Student: Which surface of the target does this minibinder cover?

Tutor: The target is a putative bacterial pterin-4-alpha-carbinolamine dehydratase. The binder lies over one of its strands, the loops at either end and a neighbouring helix. All structures and binding outcomes here are computed predictions, not laboratory measurements.

Student: The target sequence is: MPVLGDSEVEQRLKELGDWRRAGGGEEAPCIERDFRFGDFAAAISFVDHVAERAEAANHHPDILVHGWNKVRLTLSTHSQGGLTDADFALAREIDALA

The starting binder is: MSFYEAVQKGYPTMIEEDPEGVTVLVAYIASRPTFELVDEAIREARRLLRRHRPDAADWEISSLGILIIPGGGGEYYFLFEIRFEKKKQ

Predicted structure:
């Protein structure tokens, strides 16, 4: 998949709504989203489901659990050094889990 | 050193102390995220805390962070950041 340009990324982000650009400069471009749950068990359960989707897609986010009930997911296509449609496809699947 | 940098450099354990508390970093390589790994990380962090600062044995966990990064070949790197602070009275 080709690396998306800035305008293409902005278009995909408008379609998603809750993901934002991050990275850039010395860090590779990525998109990320923050999630909040009722408790730690709910956050971990969400992470387990995200992991299942990532394995099925063969595309894996960075996953940060913090503050007991908060999860930040970060997507990028590291092999390409930027954002691709694989990032946005997985982001859509993740949103359906939340 | 950031949480992410610790994982990238392969630092599996680390203890940092400041006046308010002690932060313990514990790292694992595993094929799947599980609740059992979380429990193990907390037990190990308390063990390291107790060895490092015995008077903090009953301190509360004030924050817990888990960074999960794919390591390739079906493995994931898990870095746990566990902060212990004195109990409130």
């Amino acid at each position: 998949m080709p690396v998306l340009g800035d305008s293409e990324v902005e278009q995909r982000l408008k379609e998603l709504g809750d993901w934002r650009r991050a990275g850039g400069g010395e860090e590779a471009p990525c998109i990320e989203r923050d999630f909040r749950f009722g408790d730690f068990a709910a956050a971990i359960s969400f992470v387990d489901h995200v992991a299942e989707r990532a394995e099925a897609a063969n595309h894996h986010p960075d996953i940060l659990v913090h503050g007991w009930n908060k999860v930040r997911l970060t997507l990028s296509t590291h092999s390409q050094g930027g954002l691709t449609d694989a990032d946005f496809a997985l982001a859509r699947e993740i949103d359906a889990l939340a | 050193m950031s949480f992410y940098e610790a994982v990238q450099k392969g630092y599996p354990t680390m203890i940092e102390e400041d006046p308010e508390g002690v932060t313990v970093l514990v790292a694992y390589i595993a094929s799947r995220p599980t609740f059992e790994l979380v429990d193990e990380a907390i037990r190990e962090a308390r063990r390291l805390l107790r060895r490092h600062r015995p008077d903090a044995a009953d301190w509360e966990i004030s924050s817990l962070g888990i960074l999960i990064i794919p390591g390739g070949g079906g493995e994931y790197y898990f870095l746990f950041e566990i902060r212990f602070e004195k109990k409130k009275q």

What does lysine in place of the binder's Ile69 do?

Tutor: It is predicted to strengthen binding, and this candidate becomes the current lead. Ile69, on the binder's third strand, only grazes target Asp62. Lysine rests against that acidic residue and forms a salt bridge. Binder Pro33 and Tyr76 also gain contacts with the target helix.

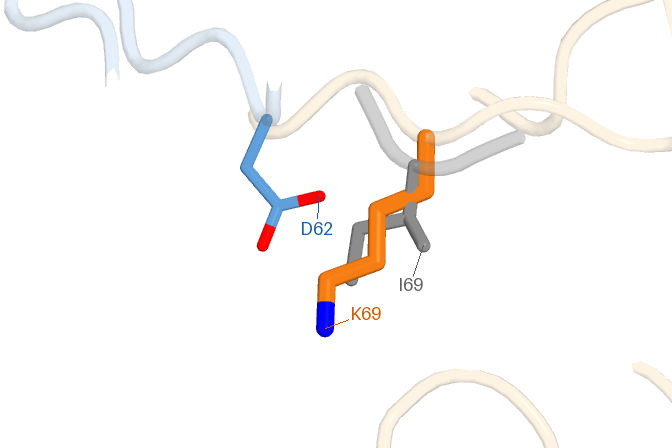
Lysine in place of Ile69 beside target Asp62, with the old side chain gray, the new one orange and the target blue. Throughout, dashed lines are the polar contacts of just the one model drawn; the text counts only contacts that most of the models share.

Student: And threonine in place of Tyr76?

Tutor: That is predicted to be harmless but no improvement, so the lead stays. The shorter residue on the fourth strand loses tyrosine's contacts with target Ala51, Glu55 and His60. Contacts also shift from binder Arg32 and Pro33 to Thr34, whose new hydrogen bonds with target Asp48 may compensate.

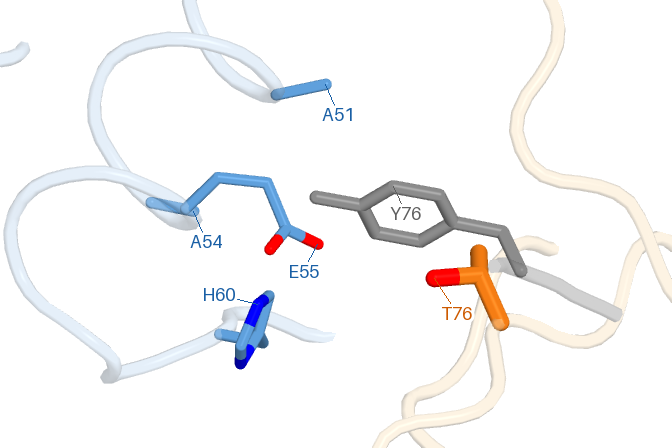
Threonine in place of Tyr76, with target Ala51, Ala54, Glu55 and His60.

Student: What about lysine in place of Ile66, together with aspartate in place of Lys69?

Tutor: The pair is predicted to be very harmful and is dropped. No reliable bound arrangement emerges. Lysine would put a charge against hydrophobic target Phe40 and Val65, while aspartate could repel target Asp62, so either may be responsible.

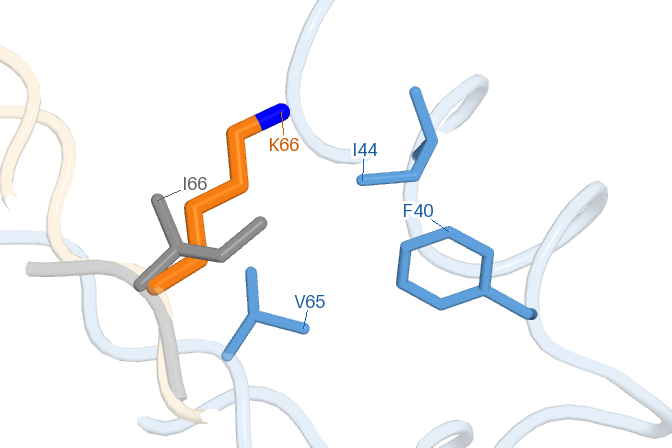
Lysine in place of Ile66, overlaid on the lead's pose, with target Phe40, Ile44 and Val65.

Student: How does proline in place of Phe35 fare?

Tutor: It is predicted to weaken binding, so phenylalanine stays. From the binder's second helix, the ring covers target Phe40, Ala41 and Ile44. Proline merely brushes the last, probably leaving this hydrophobic patch less well buried.

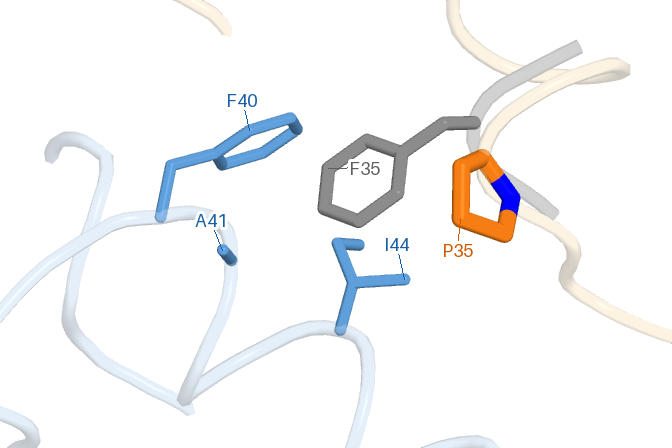
Proline in place of Phe35, with target Phe40, Ala41 and Ile44.

Student: And alanine in place of Ile61?

Tutor: This is predicted to be harmful and is not kept. Ile61, on the third strand, leans against target Trp68, and alanine's methyl group appears too short to do the same.

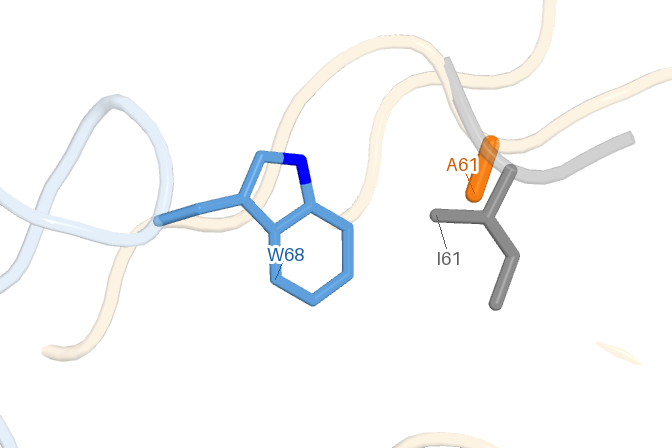
Alanine in place of Ile61, beside target Trp68.

Student: What happens with serine in place of Arg32 and aspartate in place of Gly65?

Tutor: Together they are predicted to strengthen binding greatly, giving a new lead. Serine, in a binder loop, gives up arginine's salt bridge with target Asp48. On the third strand, where glycine hardly reaches target Val65, aspartate settles against target His66, a plausible polar partner. This candidate alone cannot separate their effects.

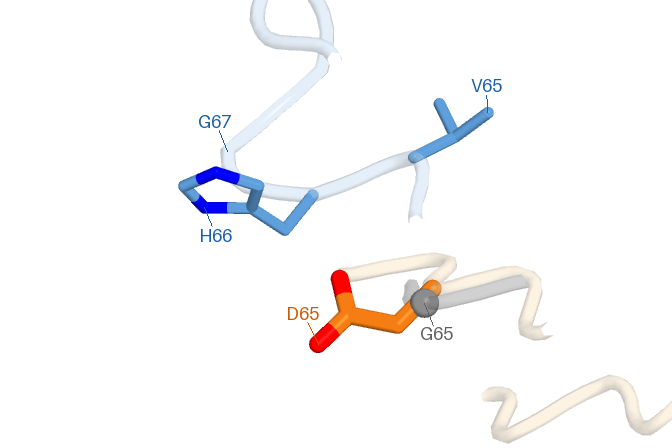
Aspartate in place of Gly65, with target Val65, His66 and Gly67.

Student: And serine in place of Leu67, with tyrosine in place of Lys69?

Tutor: The combination is predicted to be harmless, without benefit, and the lead is unchanged. Binder position 67 only skims the target strand with either residue. Tyrosine loses the salt bridge but still lies against target Asp62.

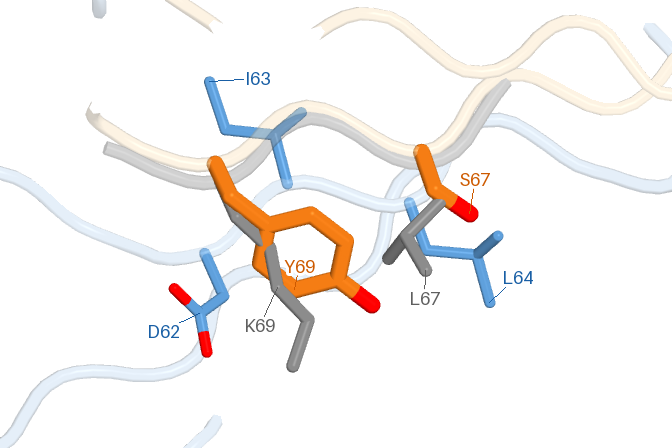
Serine in place of Leu67 and tyrosine in place of Lys69, with target Asp62, Ile63 and Leu64.

Student: What if arginine returns in place of Ser32?

Tutor: Predicted binding is about the same, so serine stays. The salt bridge with target Asp48 returns but seems to add little. That points to binder Asp65 as the source of the earlier large gain.

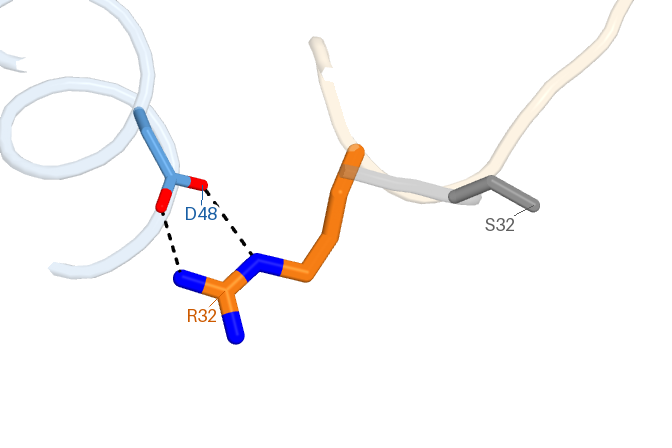
Arginine in place of Ser32, beside target Asp48.

Student: How about lysine in place of Leu25?

Tutor: It is predicted to be helpful and joins the current lead. Neither residue, on the second strand, makes lasting contact with the target. Elsewhere, binder Phe35 trades its packing against target Ala41 and Ile44 for a backbone hydrogen bond to Asp48. The contacts do not clearly explain the gain.

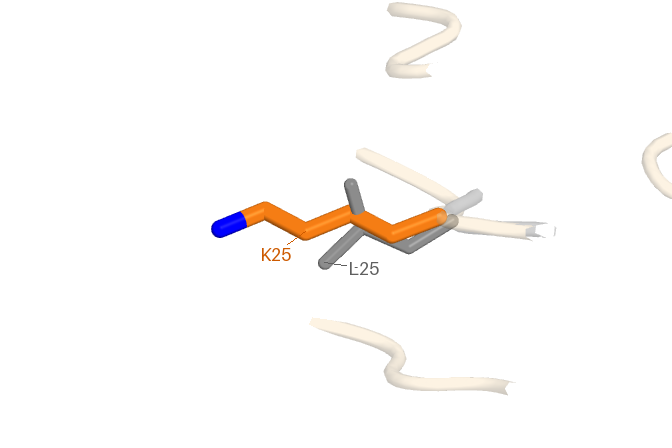
Lysine in place of Leu25, with no target residue close enough to show.

Student: And tryptophan in place of Ile68?

Tutor: Binding is predicted to weaken sharply, so isoleucine stays. Both residues pack against target Ile63 and pair with its backbone, and tryptophan also reaches target Val47. However, binder Thr34 and Phe35 lose their backbone hydrogen bonds to target Asp48, suggesting that the bulky ring displaces the second helix.

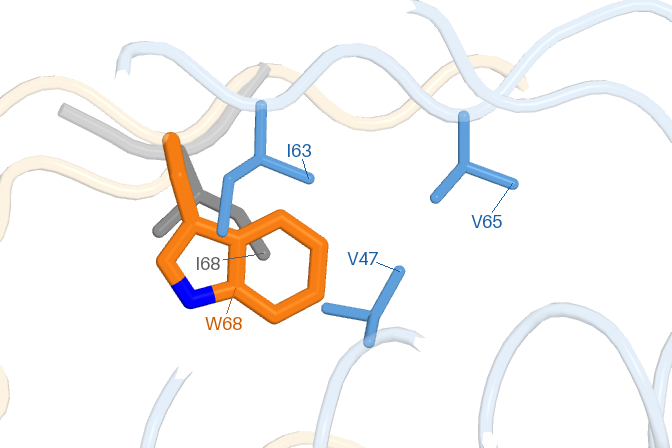
Tryptophan in place of Ile68, with target Val47, Ile63 and Val65.

Student: What does asparagine in place of Pro33 do?

Tutor: It is predicted to be harmful and is set aside. Either loop residue scarcely meets target Asp48, but binder Phe35 loses its hydrogen bond there. Proline's rigidity may help position the start of the helix.

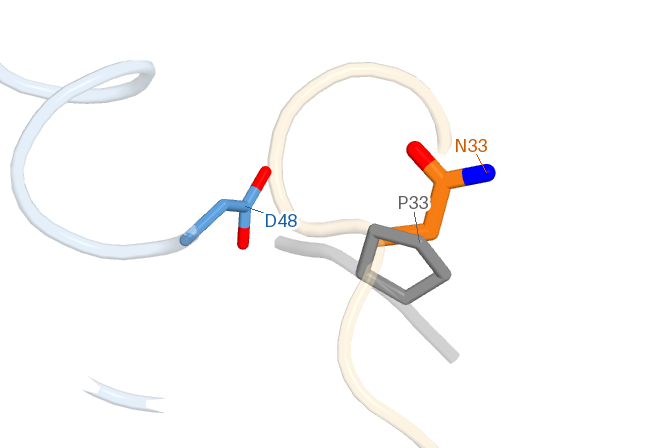
Asparagine in place of Pro33, beside target Asp48.

Student: And threonine in place of Ile66?

Tutor: That is predicted to weaken binding severely, and the lead stands. Threonine keeps the backbone hydrogen bond with target Val65 but loses the packing against it, probably because it is smaller and more polar. Binder Thr34 also loses its hold on target Ile44 and Asp48.

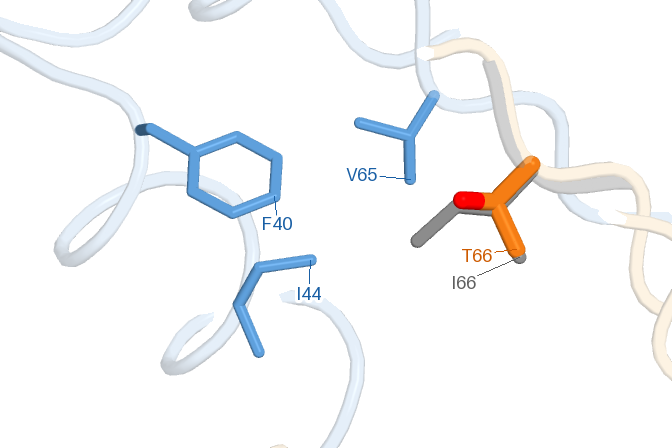
Threonine in place of Ile66, with target Phe40, Ile44 and Val65.

Student: What about aspartate in place of Ser63?

Tutor: This substitution is predicted to be harmful, so serine remains. On the third strand, serine has only marginal contact with target Trp68, as aspartate does with Gly67 and Trp68. These contacts leave the loss unexplained.

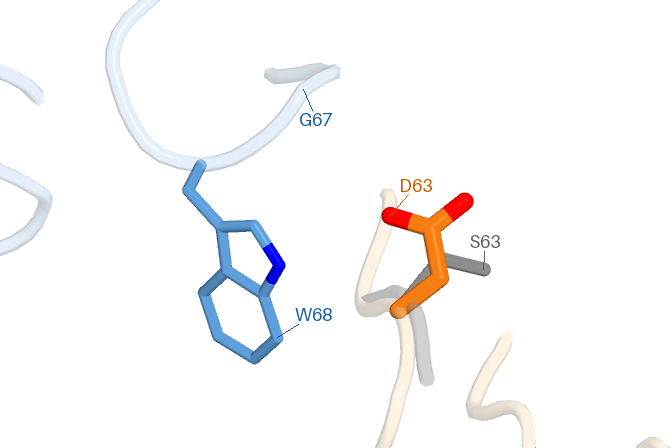
Aspartate in place of Ser63, with target Gly67 and Trp68.

Student: How does valine in place of Ile68 compare?

Tutor: It is predicted to weaken binding and is not adopted. Valine preserves the pairing and packing with target Ile63, yet binder Phe35 swaps its hydrogen bond to target Asp48 for packing nearby. Since both smaller and larger residues do worse, the site seems sensitive to fit.

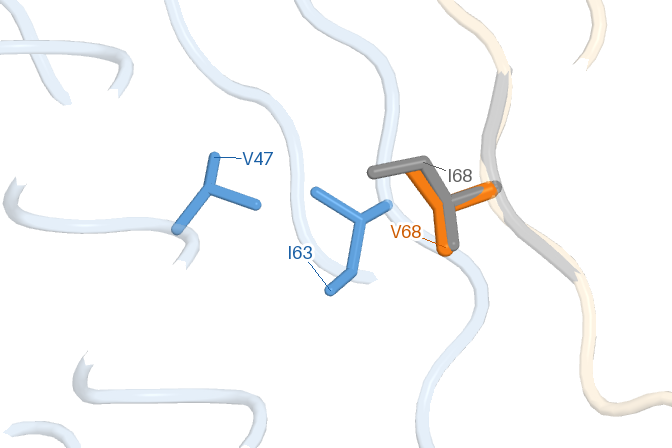
Valine in place of Ile68, with target Val47 and Ile63.

Student: And tyrosine in place of Leu67, with glutamate in place of Ile68?

Tutor: This candidate is predicted to be very harmful to binding and is discarded. Its placement on the target is uncertain. In the lead, these positions sit against target Leu64 and Ile63, respectively. Burying glutamate's charge could be costly, though tyrosine may contribute too.

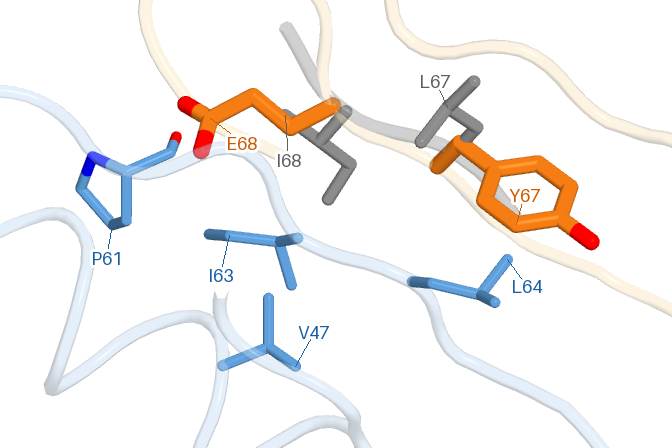
Tyrosine in place of Leu67 and glutamate in place of Ile68, overlaid on the lead's pose, with target Val47, Pro61, Ile63 and Leu64.

Student: What about phenylalanine in place of Ile61, with asparagine in place of Ile68?

Tutor: They are predicted to weaken binding greatly, and neither is kept. There is no dependable complex to inspect. Polar asparagine may suit target Ile63 poorly, or phenylalanine may crowd target Trp68.

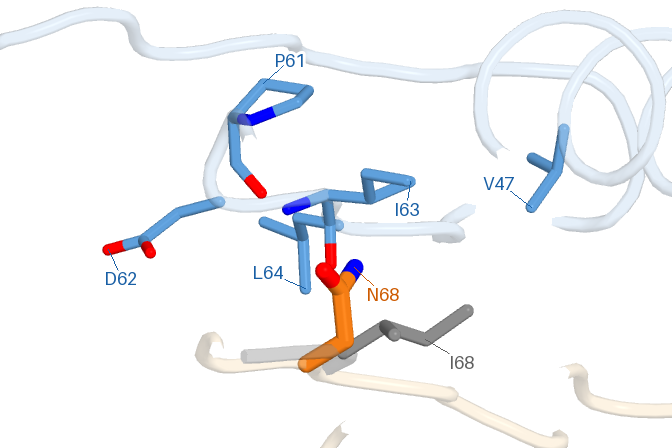
Asparagine in place of Ile68, overlaid on the lead's pose, with target Val47 and Pro61 through Leu64.

Student: And tyrosine in place of Lys69 on its own?

Tutor: It is predicted to be harmful, so lysine stays. The salt bridge disappears, and tyrosine now hardly reaches target Asp62. It keeps that packing in the earlier harmless pair, which may explain the difference, but that candidate also differs at binder positions 25 and 67.

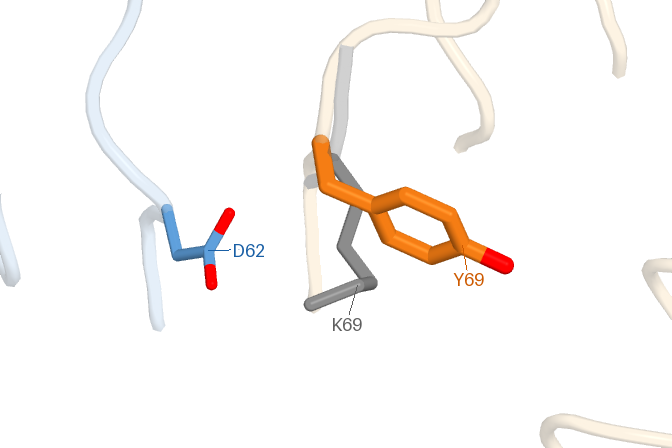
Tyrosine in place of Lys69, beside target Asp62.

Student: What does arginine in place of Thr34 do?

Tutor: Binding is predicted to weaken, and threonine is retained. At the start of the second helix, Thr34 touches target Ile44 and hydrogen-bonds to Asp48 through both backbone and side chain. Arginine holds no stable contact despite its complementary charge, so geometry seems to matter more here.

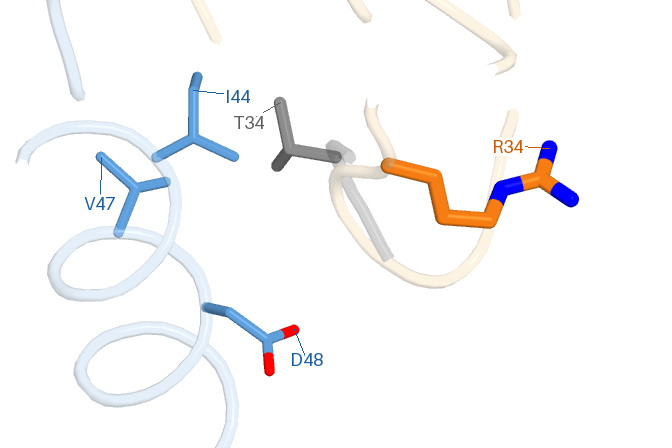
Arginine in place of Thr34, with target Ile44, Val47 and Asp48.

Student: Which candidate is best overall?

Tutor: The one carrying Lys25, Ser32, Asp65 and Lys69. It is predicted to bind far better than the starting binder, with a confidently modelled interface. Its sequence is: MSFYEAVQKGYPTMIEEDPEGVTVKVAYIASSPTFELVDEAIREARRLLRRHRPDAADWEISSLDILIKPGGGGEYYFLFEIRFEKKKQ

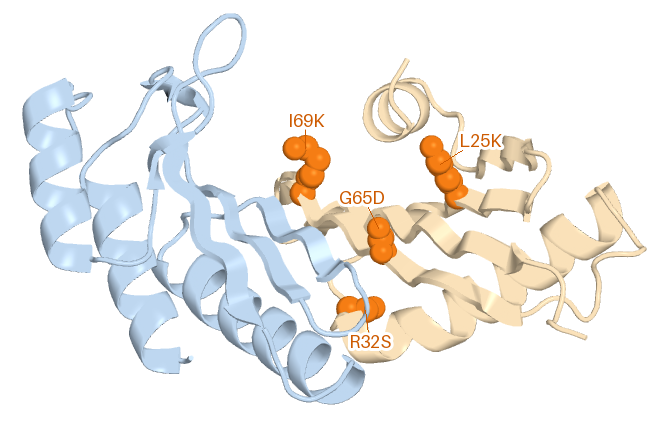
The final complex, with the target pale blue, the binder pale orange and side chains that differ from the start as orange spheres.

Student: So what does this target want from a binder?

Tutor: The predictions favor a binder strand paired with target Ile63 and Val65, carrying isoleucines at 68 and 66. Beside that hydrophobic core, they favor aspartate at 65 against target His66 and lysine at 69 against target Asp62. Binder Ile61 supplies hydrophobic bulk for target Trp68, while binder Pro33, Thr34 and Phe35 present the start of a helix to target Asp48. Lysine at binder position 25 is also favored, for unclear reasons.

They disfavor polar residues in the core, most directly at binder position 66, and either enlarging or shrinking Ile68. They also argue against trimming binder Ile61, putting aspartate at 63, or disturbing positions 33 to 35.